# Point mutations in a minibinder against a Marinomonas MerR-family regulator

The target was a MerR-family transcriptional regulator from Marinomonas.

Target sequence: MYSIKALCDEFGLSRSTLLYYEKMTLIKAPVRNSANYRMYSDKDKQRLAQVCLYRQVGVPVKDILQILDGETHSDRTLLEKQLERINQDILALQAQQTELLKLLKRQEWTSQAKLTKESWSQMLRESGLSEADMWAWHDRFEARFPDEHERFLKDLGMSQREREHVRRRSQHTDPN

Starting binder sequence: SKKEEKEDLLLYMLVTMRRMARLFLRAIISGGGDDDVIDDYLFFQKTFDKIEKYAERYIKKAQ

Structure prediction before any mutation:
């Protein structure tokens, strides 16, 4: 049996946070000892650990309850939903950063600028990628999205022969 | 100028990378997030972060 202080210390929680979790039924109301203090079982501790895991990655309370108390034990769909939400937020922040970079540039953005094989490769090198990193990029792209990789190589202005070389090498490289 | 052209190419590259991030997100959701898909997603995110930081430094330095 664990005191409220013991659980708060172990999981890095405030008392108010743990009591909030009880109020929201994320953890069950504990038994009380003869002095009327909250006493938590090992099962309560295990459930709190699960609650803390999901809260750390921003899963909504109602979704945690569905995972813990629902008829299905699959949390995959709810974790994938949360991942999508986080990634949409990241993309929105990156779009804001791009707009700020355009404003700092002093000149209007031109959509006529186009990447070539040479400019793409050079920008990757200047960004700190090694030659091995650049080939790993192509290898993973080809393995996951071969049609989109072909389209990307075409958009870089690569000839059919050049595209075939990159794709063939990427299909036969032993990934590590 | 060559400087302005490079700045435009860096911004175009950022837009291209964000399109690719959406492809990976769809693959995770539709194909199930197995370890290989998640590893590829994280690998590309690291690459995008490096390019984004370079572009930010380059455009800011040109001020």
């Amino acid at each position: 049996m664990y005191s409220i202080k013991a659980l708060c210390d172990e999981f890095g929680l405030s008392r108010s946070t743990l009591l909030y979790y009880e109020k929201m039924t994320l953890i069950k109301a504990p038994v009380r000892n003869s002095a009327n203090y909250r006493m938590y079982s090992d099962k309560d501790k295990q459930r709190l650990a699960q609650v803390c895991l999901y809260r750390q990655v921003g899963v909504p309370v109602k979704d945690i309850l569905q995972i813990l108390d629902g008829e299905t034990h699959s949390d995959r769909t709810l974790l994938e939903k949360q991942l999508e939400r986080i990634n949409q937020d990241i993309l929105a922040l990156q779009a804001q950063q791009t707009e700020l970079l355009k404003l700092l540039k002093r000149q209007e953005w031109t959509s006529q600028a186009k990447l070539t094989k040479e400019s793409w490769s050079q920008m990757l090198r200047e960004s700190g990628l090694s030659e091995a990193d650049m080939w790993a990029w192509h290898d993973r792209f080809e393995a996951r999205f071969p049609d989109e990789h072909e389209r990307f190589l075409k958009d870089l202005g690569m000839s059919q022969r050049e595209r075939e070389h990159v794709r063939r090498r990427s299909q036969h490289t032993d990934p590590n | 100028s060559k400087k302005e052209e490079k700045e435009d190419l860096l911004l175009y590259m950022l837009v291209t990378m964000r399109r690719m991030a959406r492809l990976f997100l769809r693959a995770i959701i539709s194909g199930g997030g197995d370890d290989d898909v998640i590893d590829d997603y994280l690998f590309f995110q690291k690459t995008f972060d490096k390019i984004e930081k370079y572009a930010e430094r380059y455009i800011k330095k040109a001020q």

All structures and binding effects described here were predicted by computation, not measured in a laboratory.

(1) Under p.Asp8Phe + p.Tyr41Phe, predicted binding was far better, and this variant became the current lead. In binder helix 1, Asp8 had formed a salt bridge with target Lys105; in a shifted pose, Phe8 lay against target Gln97, Leu100, Leu101, Leu104 and Trp109. In helix 2, Phe41 exchanged the tyrosine's hydrogen bond to target Asn87 for contact with target Leu53 and Val57. Both rings plausibly suited these hydrophobic surroundings, although their contributions could not be separated.

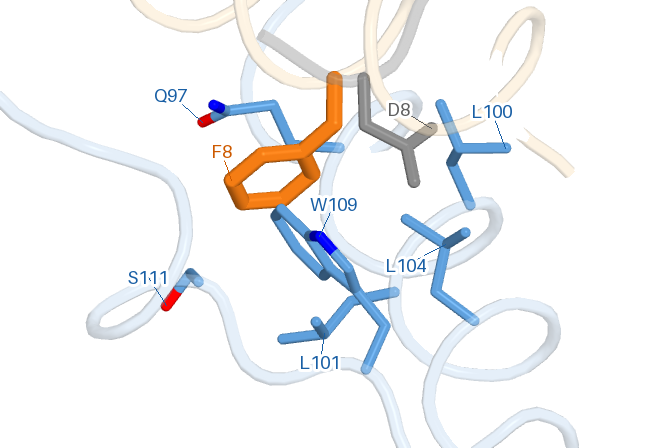
p.Asp8Phe near target Leu100, Leu101, Leu104 and Trp109, with the old binder laid onto the new pose (old side chain gray, new orange, target residues blue). The close-ups each come from a single predicted structure, whose polar contacts are dashed; the discussion ignores those that don't recur across predictions.

(2) When introduced into the current lead, p.Glu5Lys + p.Phe44Tyr was predicted to impair binding severely and was discarded. The charge reversal in helix 1 moved binder residue 5 from target Trp109 to Ala113. In helix 2, Tyr44 added hydrogen bonds to the backbone of target Trp137 and Phe141. The pose shifted, however, and binder Phe8 lost target Gln97 and Leu104, which may have outweighed the new bonds.

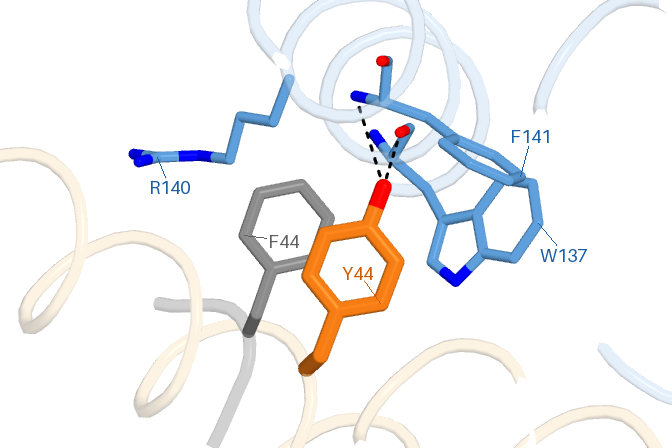
p.Phe44Tyr beside target Trp137, Arg140 and Phe141.

(3) In this step, p.Met13Leu + p.Asp39Lys rendered the binder stickier in the predictions, and both mutations entered the current lead. Leu13, in helix 1, kept the methionine's contacts with target Trp120, Met123 and Leu124. In helix 2, Asp39 had only grazed target Arg140, whereas Lys39 reached target Phe11 and formed a salt bridge with target Glu10. This charge pair was a plausible, though not isolated, source of the gain.

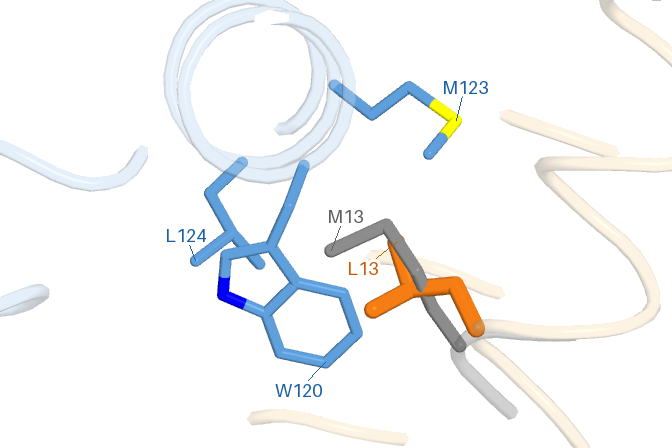
p.Met13Leu beside target Trp120, Met123 and Leu124.

(4) Under p.Lys6Met + p.Phe43Arg, predicted binding was far worse, and the current lead stood. Binder Lys6 had formed a salt bridge with target Glu126, and Phe43 had rested on target Ala136, Trp137 and Arg140. No reliable pose emerged, so the new contacts were unknown. Losing the charge pair or placing a positive charge near target Arg140 could each have been costly.

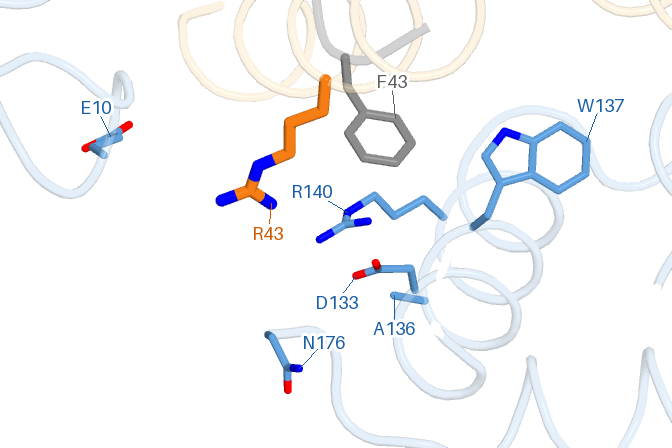
p.Phe43Arg with target Ala136, Trp137 and Arg140.

(5) Introducing p.Ile29Gln + p.Tyr54Lys was predicted to impair binding greatly, and neither was kept. Ile29, at the end of binder helix 1, had covered target Leu79, Glu80 and Leu83; the polar glutamine found no stable partner. In helix 2, Lys54 still touched target Ser127 but lost the tyrosine's hydrogen bond and packing with target Glu126, despite its complementary charge.

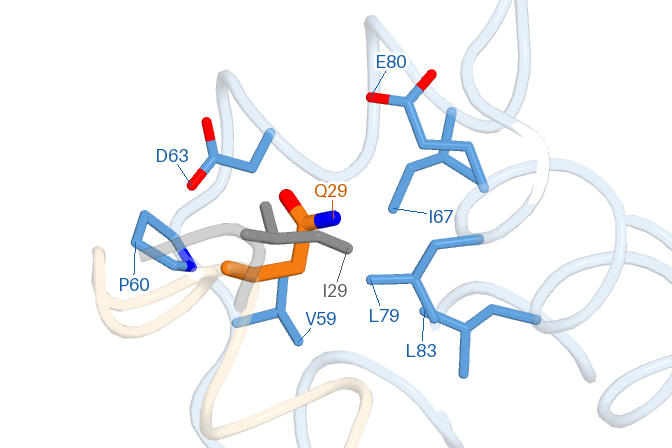
p.Ile29Gln near target Leu79, Glu80 and Leu83.

(6) The pair p.Arg22Lys + p.Ile29Arg made the binder far less sticky in the predictions and was rejected. Binder Arg22 had stretched along target Leu83, Ile86 and Ile90 and hydrogen-bonded to Asn87, whereas the shorter lysine touched only Ile90. Arg29 retained only target Leu83, and the pose shifted. Both mutations thus reduced coverage of a largely hydrophobic helix face, a likely cause of the decline.

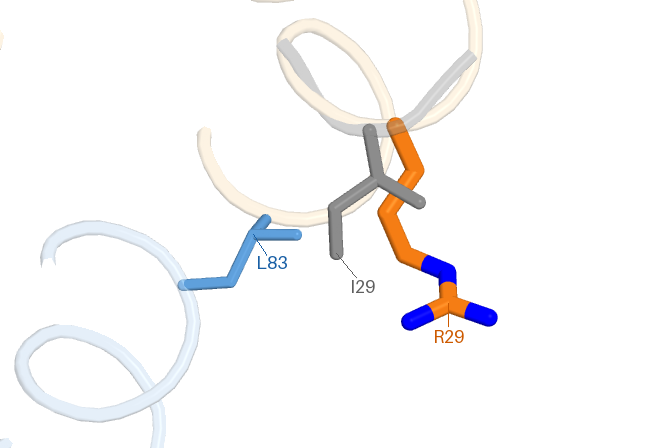
p.Ile29Arg beside target Leu83, with the old binder laid onto the new pose.

(7) Under p.Thr16Val + p.Leu25Phe, computed binding was far worse, leaving the current lead unchanged. In binder helix 1, Val16 kept target Phe152 and added Trp120, while Phe25 kept target Leu79, Gln82 and Leu83 and added Ile86. These contacts did not explain the outcome; a larger contact surface was no guarantee of a better prediction.

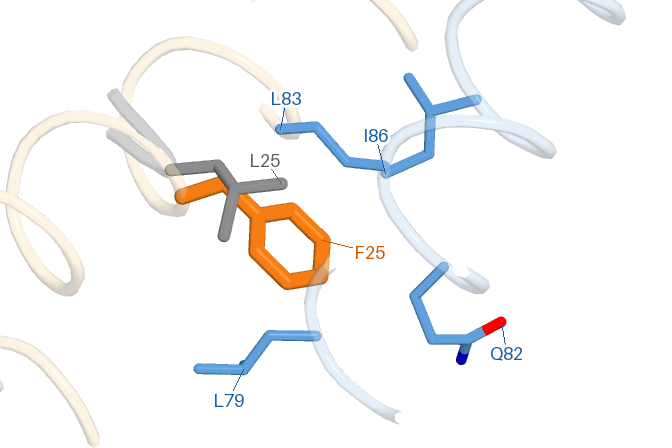
p.Leu25Phe among target Leu79, Gln82, Leu83 and Ile86.

(8) When placed in the current lead, p.Arg18Gln + p.Leu25Phe was predicted to weaken binding sharply and was dropped. The neutral Gln18 kept target Ile90 but lost the arginine's contact with Ile86 and salt bridge to Asp89. Phe25 extended to target Tyr54 and Val57, while binder Ile38 lost target Leu53. A second decline with Phe25 suggested that the ring was too bulky, although it was never tested alone.

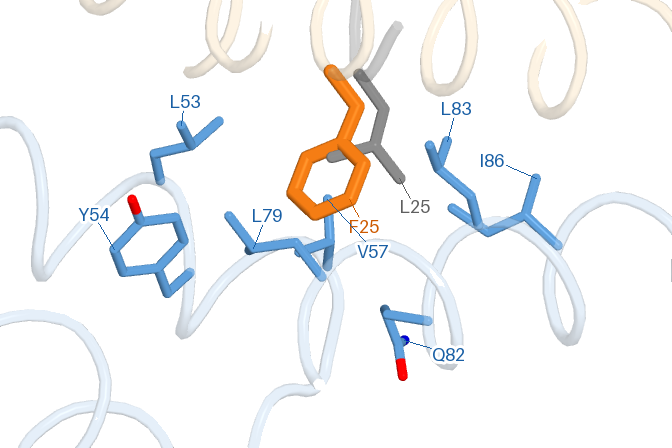
p.Leu25Phe among target Tyr54, Val57, Leu79, Gln82 and Leu83.

(9) In this step, p.Asp40Ser + p.Gln45Met left the modelled binder about as sticky as before, and the current lead was retained. In helix 2, Ser40 replaced the aspartate's salt bridges to target Arg140 and Arg144 with a hydrogen bond to Arg140. Met45 touched target Gln56 as the glutamine had. The salt bridges therefore appeared dispensable in this combination.

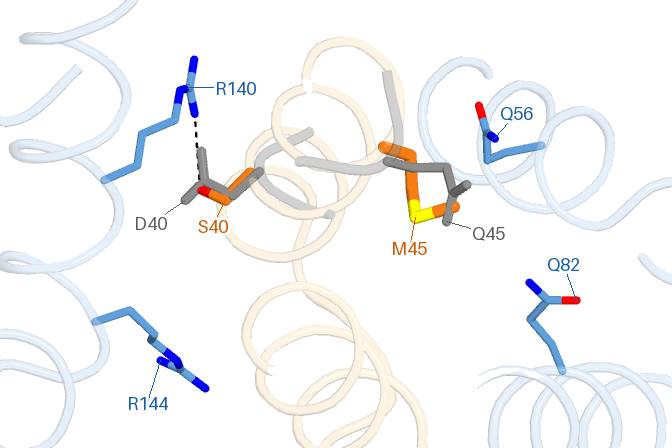
p.Asp40Ser + p.Gln45Met with target Gln56, Arg140 and Arg144.

(10) Under p.Arg22Ala + p.Ile29Tyr, predicted binding was worse, and the pair was set aside. Binder Ala22 touched only target Ile86, giving up Leu83, Ile90 and the hydrogen bond to Asn87. Tyr29 kept target Leu79 but left Glu80 and Leu83 for Ile67 and Asp75, bonding to the latter's backbone. Binder Arg18 also lost its salt bridge, and the tyrosine's new contacts apparently did not compensate.

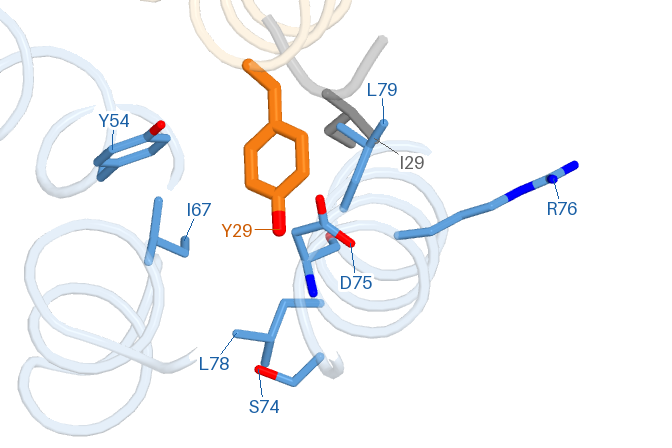
p.Ile29Tyr near target Ile67, Asp75 and Leu79.

(11) Introducing p.Leu13Gly + p.Leu25Ser was predicted to impair binding severely, so both leucines stayed. Binder Gly13 scarcely reached target Trp120 and Met123, and Ser25 only brushed target Leu83 and Ile86. The salt bridge from binder Lys39 also disappeared. Removing the leucines probably left two hydrophobic patches unfilled, and glycine may also have destabilized helix 1.

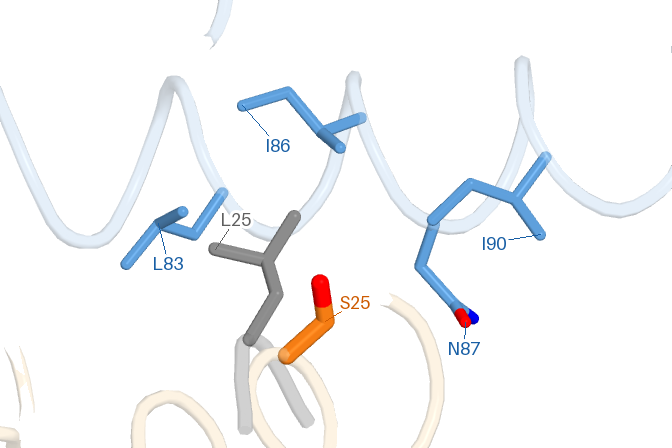
p.Leu25Ser near target Leu83 and Ile86, with the old binder laid onto the new pose.

(12) The pair p.Phe8Met + p.Ala21Ser rendered the binder far less sticky in the predictions and was not adopted. In a shifted pose, binder Met8 lost the ring's contacts with target Gln97, Leu100, Leu101 and Leu104 and only skimmed Trp109. Ser21 lost the alanine's marginal contact with target Ile86. As with the original aspartate, the absence of Phe8 accompanied a different pose, suggesting that the ring anchored this end of helix 1.

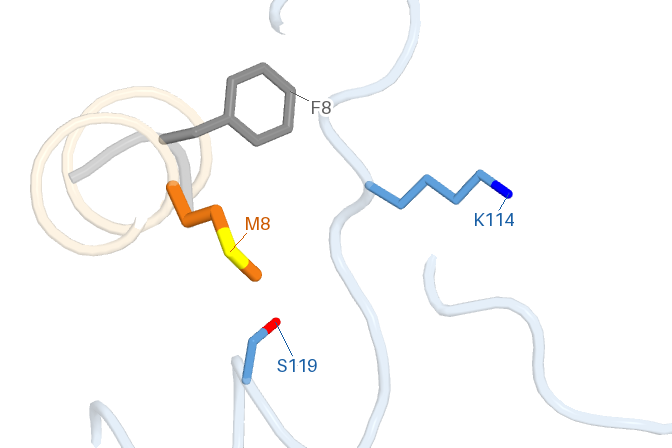
p.Phe8Met with target Lys114 and Ser119, the old binder being laid onto the new pose.

(13) Under p.Arg18Lys + p.Tyr54Trp, predicted binding was essentially unaffected, and the current lead stood. Unlike glutamine, binder Lys18 preserved the salt bridge to target Asp89, while still touching Ile90. Trp54 remained on target Glu126 and Ser127, bonded to the Glu126 backbone and reached Met123. Retaining a positive charge at one position and an aromatic ring at the other seemed sufficient.

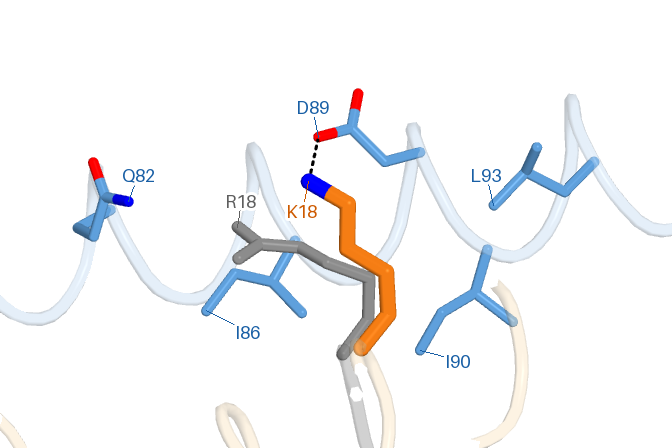
p.Arg18Lys near target Ile86, Asp89 and Ile90.

(14) When introduced into the current lead, p.Leu10Ile + p.Arg19Thr had no appreciable effect on predicted binding and was not carried forward. Binder Ile10 loosened the leucine's contact with target Met123. Arg19 had been only marginally in touch with target Ile90 and Gln94, and Thr19 likewise just grazed Ile90. Neither original side chain appeared to contribute much.

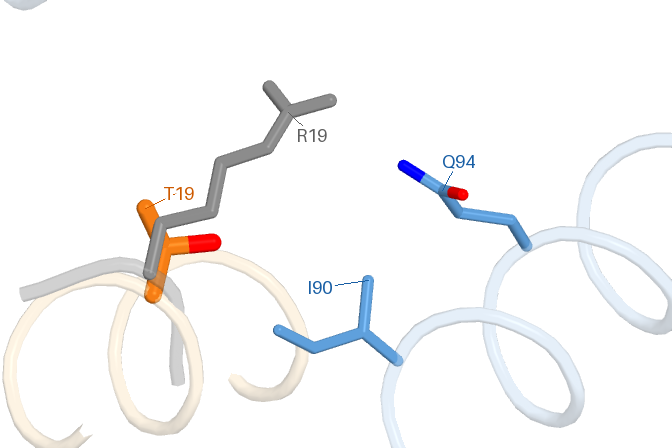
p.Arg19Thr near target Ile90 and Gln94.

(15) In this step, p.Met17Val + p.Phe44Gly made the modelled binder far less sticky and was discarded. Binder Met17 had lain against target Trp120 and Trp137, and Phe44 against Trp137, Arg140 and Phe141. The variant could not be placed with confidence. Shrinking both side chains presumably deprived this aromatic surface of its partners, and both replacements also tend to disfavor helices.

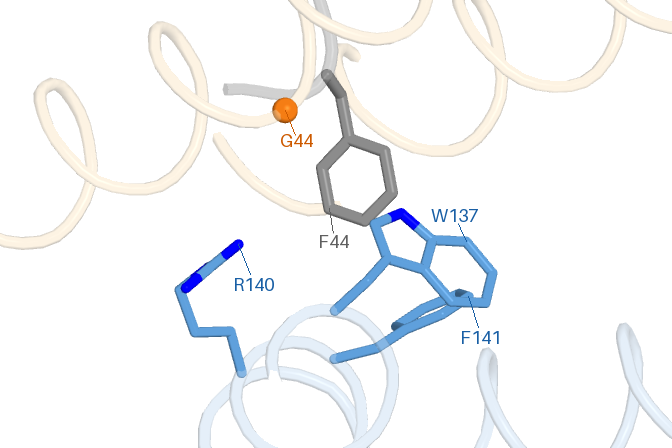
p.Phe44Gly with target Trp137, Arg140 and Phe141.

(16) Under p.Leu9Ile + p.Lys39Val, computed binding was far worse, and neither mutation was retained. Binder Ile9 kept target Leu115 and Met123 but lost Lys114. Val39 gave up target Phe11 and the salt bridge to Glu10 and, like the original aspartate, hardly touched Arg140. This supported a role for Lys39, although a cost from Ile9 could not be excluded.

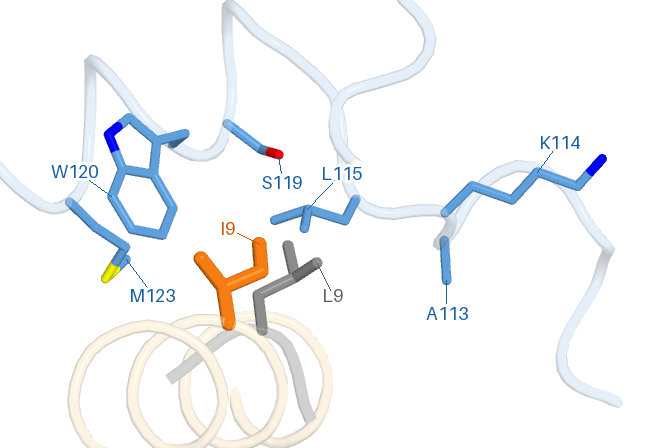
p.Leu9Ile near target Lys114, Leu115 and Met123.

(17) Introducing p.Arg19Met + p.Phe44Tyr was predicted to improve binding, and the variant became the current lead. Binder Met19 settled onto the hydrophobic target Ile90, which arginine and threonine had only grazed. Tyr44 kept target Trp137 and Arg140 and again hydrogen-bonded to the backbone of Trp137 and Phe141. Its presence in a favored design suggested that the decline in step 2 had arisen from p.Glu5Lys or from that particular combination.

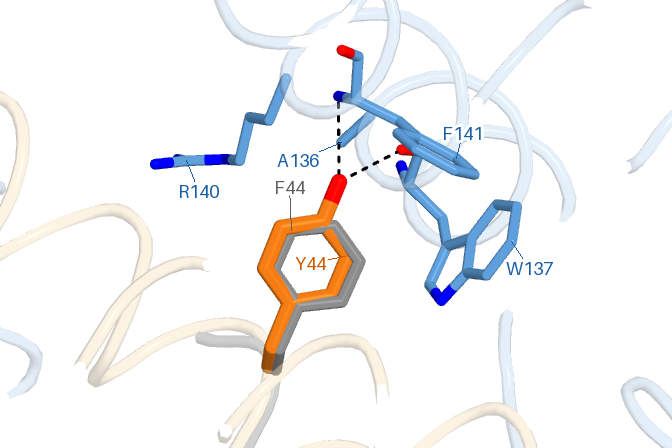
p.Phe44Tyr beside target Ala136, Trp137, Arg140 and Phe141.

(18) The pair p.Thr16Lys + p.Met19Lys rendered the binder less sticky in the predictions and was rejected. Binder Lys16 gained a salt bridge to target Asp155 and kept Phe152, but lost the threonine's contacts with Trp120 and Trp137. Lys19 still touched target Ile90, and binder Phe8 lost target Leu100. The new salt bridge seemingly did not offset the lost packing and the added charge beside hydrophobic residues.

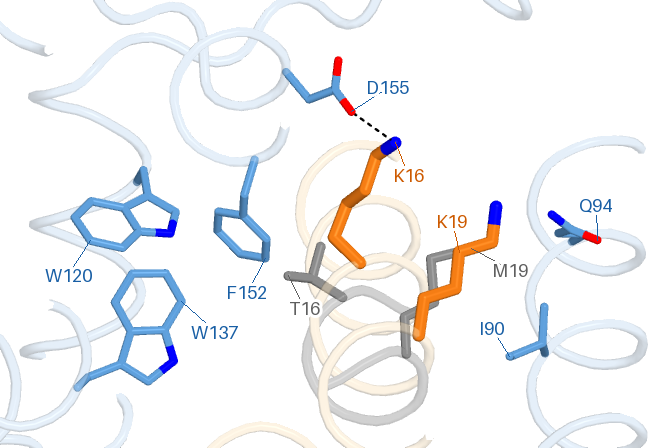
p.Thr16Lys + p.Met19Lys with target Ile90, Trp120, Trp137, Phe152 and Asp155.

The best design overall came from step 17 and carried p.Asp8Phe + p.Met13Leu + p.Arg19Met + p.Asp39Lys + p.Tyr41Phe + p.Phe44Tyr. It was predicted to bind far better than the starting binder, with a confidently modelled interface.

Final binder sequence: SKKEEKEFLLLYLLVTMRMMARLFLRAIISGGGDDDVIKDFLFYQKTFDKIEKYAERYIKKAQ

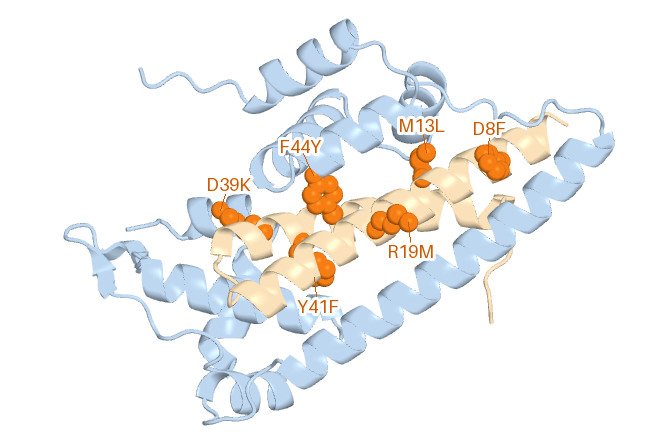
The final complex, with the target pale blue, the binder pale orange and side chains that differ from the start as orange spheres.

Because mutations came in pairs, individual preferences remained inferences. The predictions favored hydrophobic coverage along binder helix 1: Phe8 on the patch around target Leu100 and Leu104, Leu13 and Met17 against target Trp120, Met19 on target Ile90, and the aliphatic Leu25 and Ile29 on target Leu79 and Leu83. In helix 2 they favored aromatic rings, with Phe41 on target Leu53, Phe43 and Tyr44 around target Trp137, and tyrosine or tryptophan at position 54 beside target Glu126.

The favored polar contacts were a positive residue at binder position 18 for target Asp89, Lys39 for target Glu10, and Arg22 for target Asn87, with Glu5 and Lys6 also preserved. Binder positions 10, 40 and 45 tolerated the changes tried. The predictions disfavored variants that removed large hydrophobic side chains, placed polar or charged groups on hydrophobic patches, enlarged Leu25, or replaced Thr16 or Leu9, even when new contacts appeared.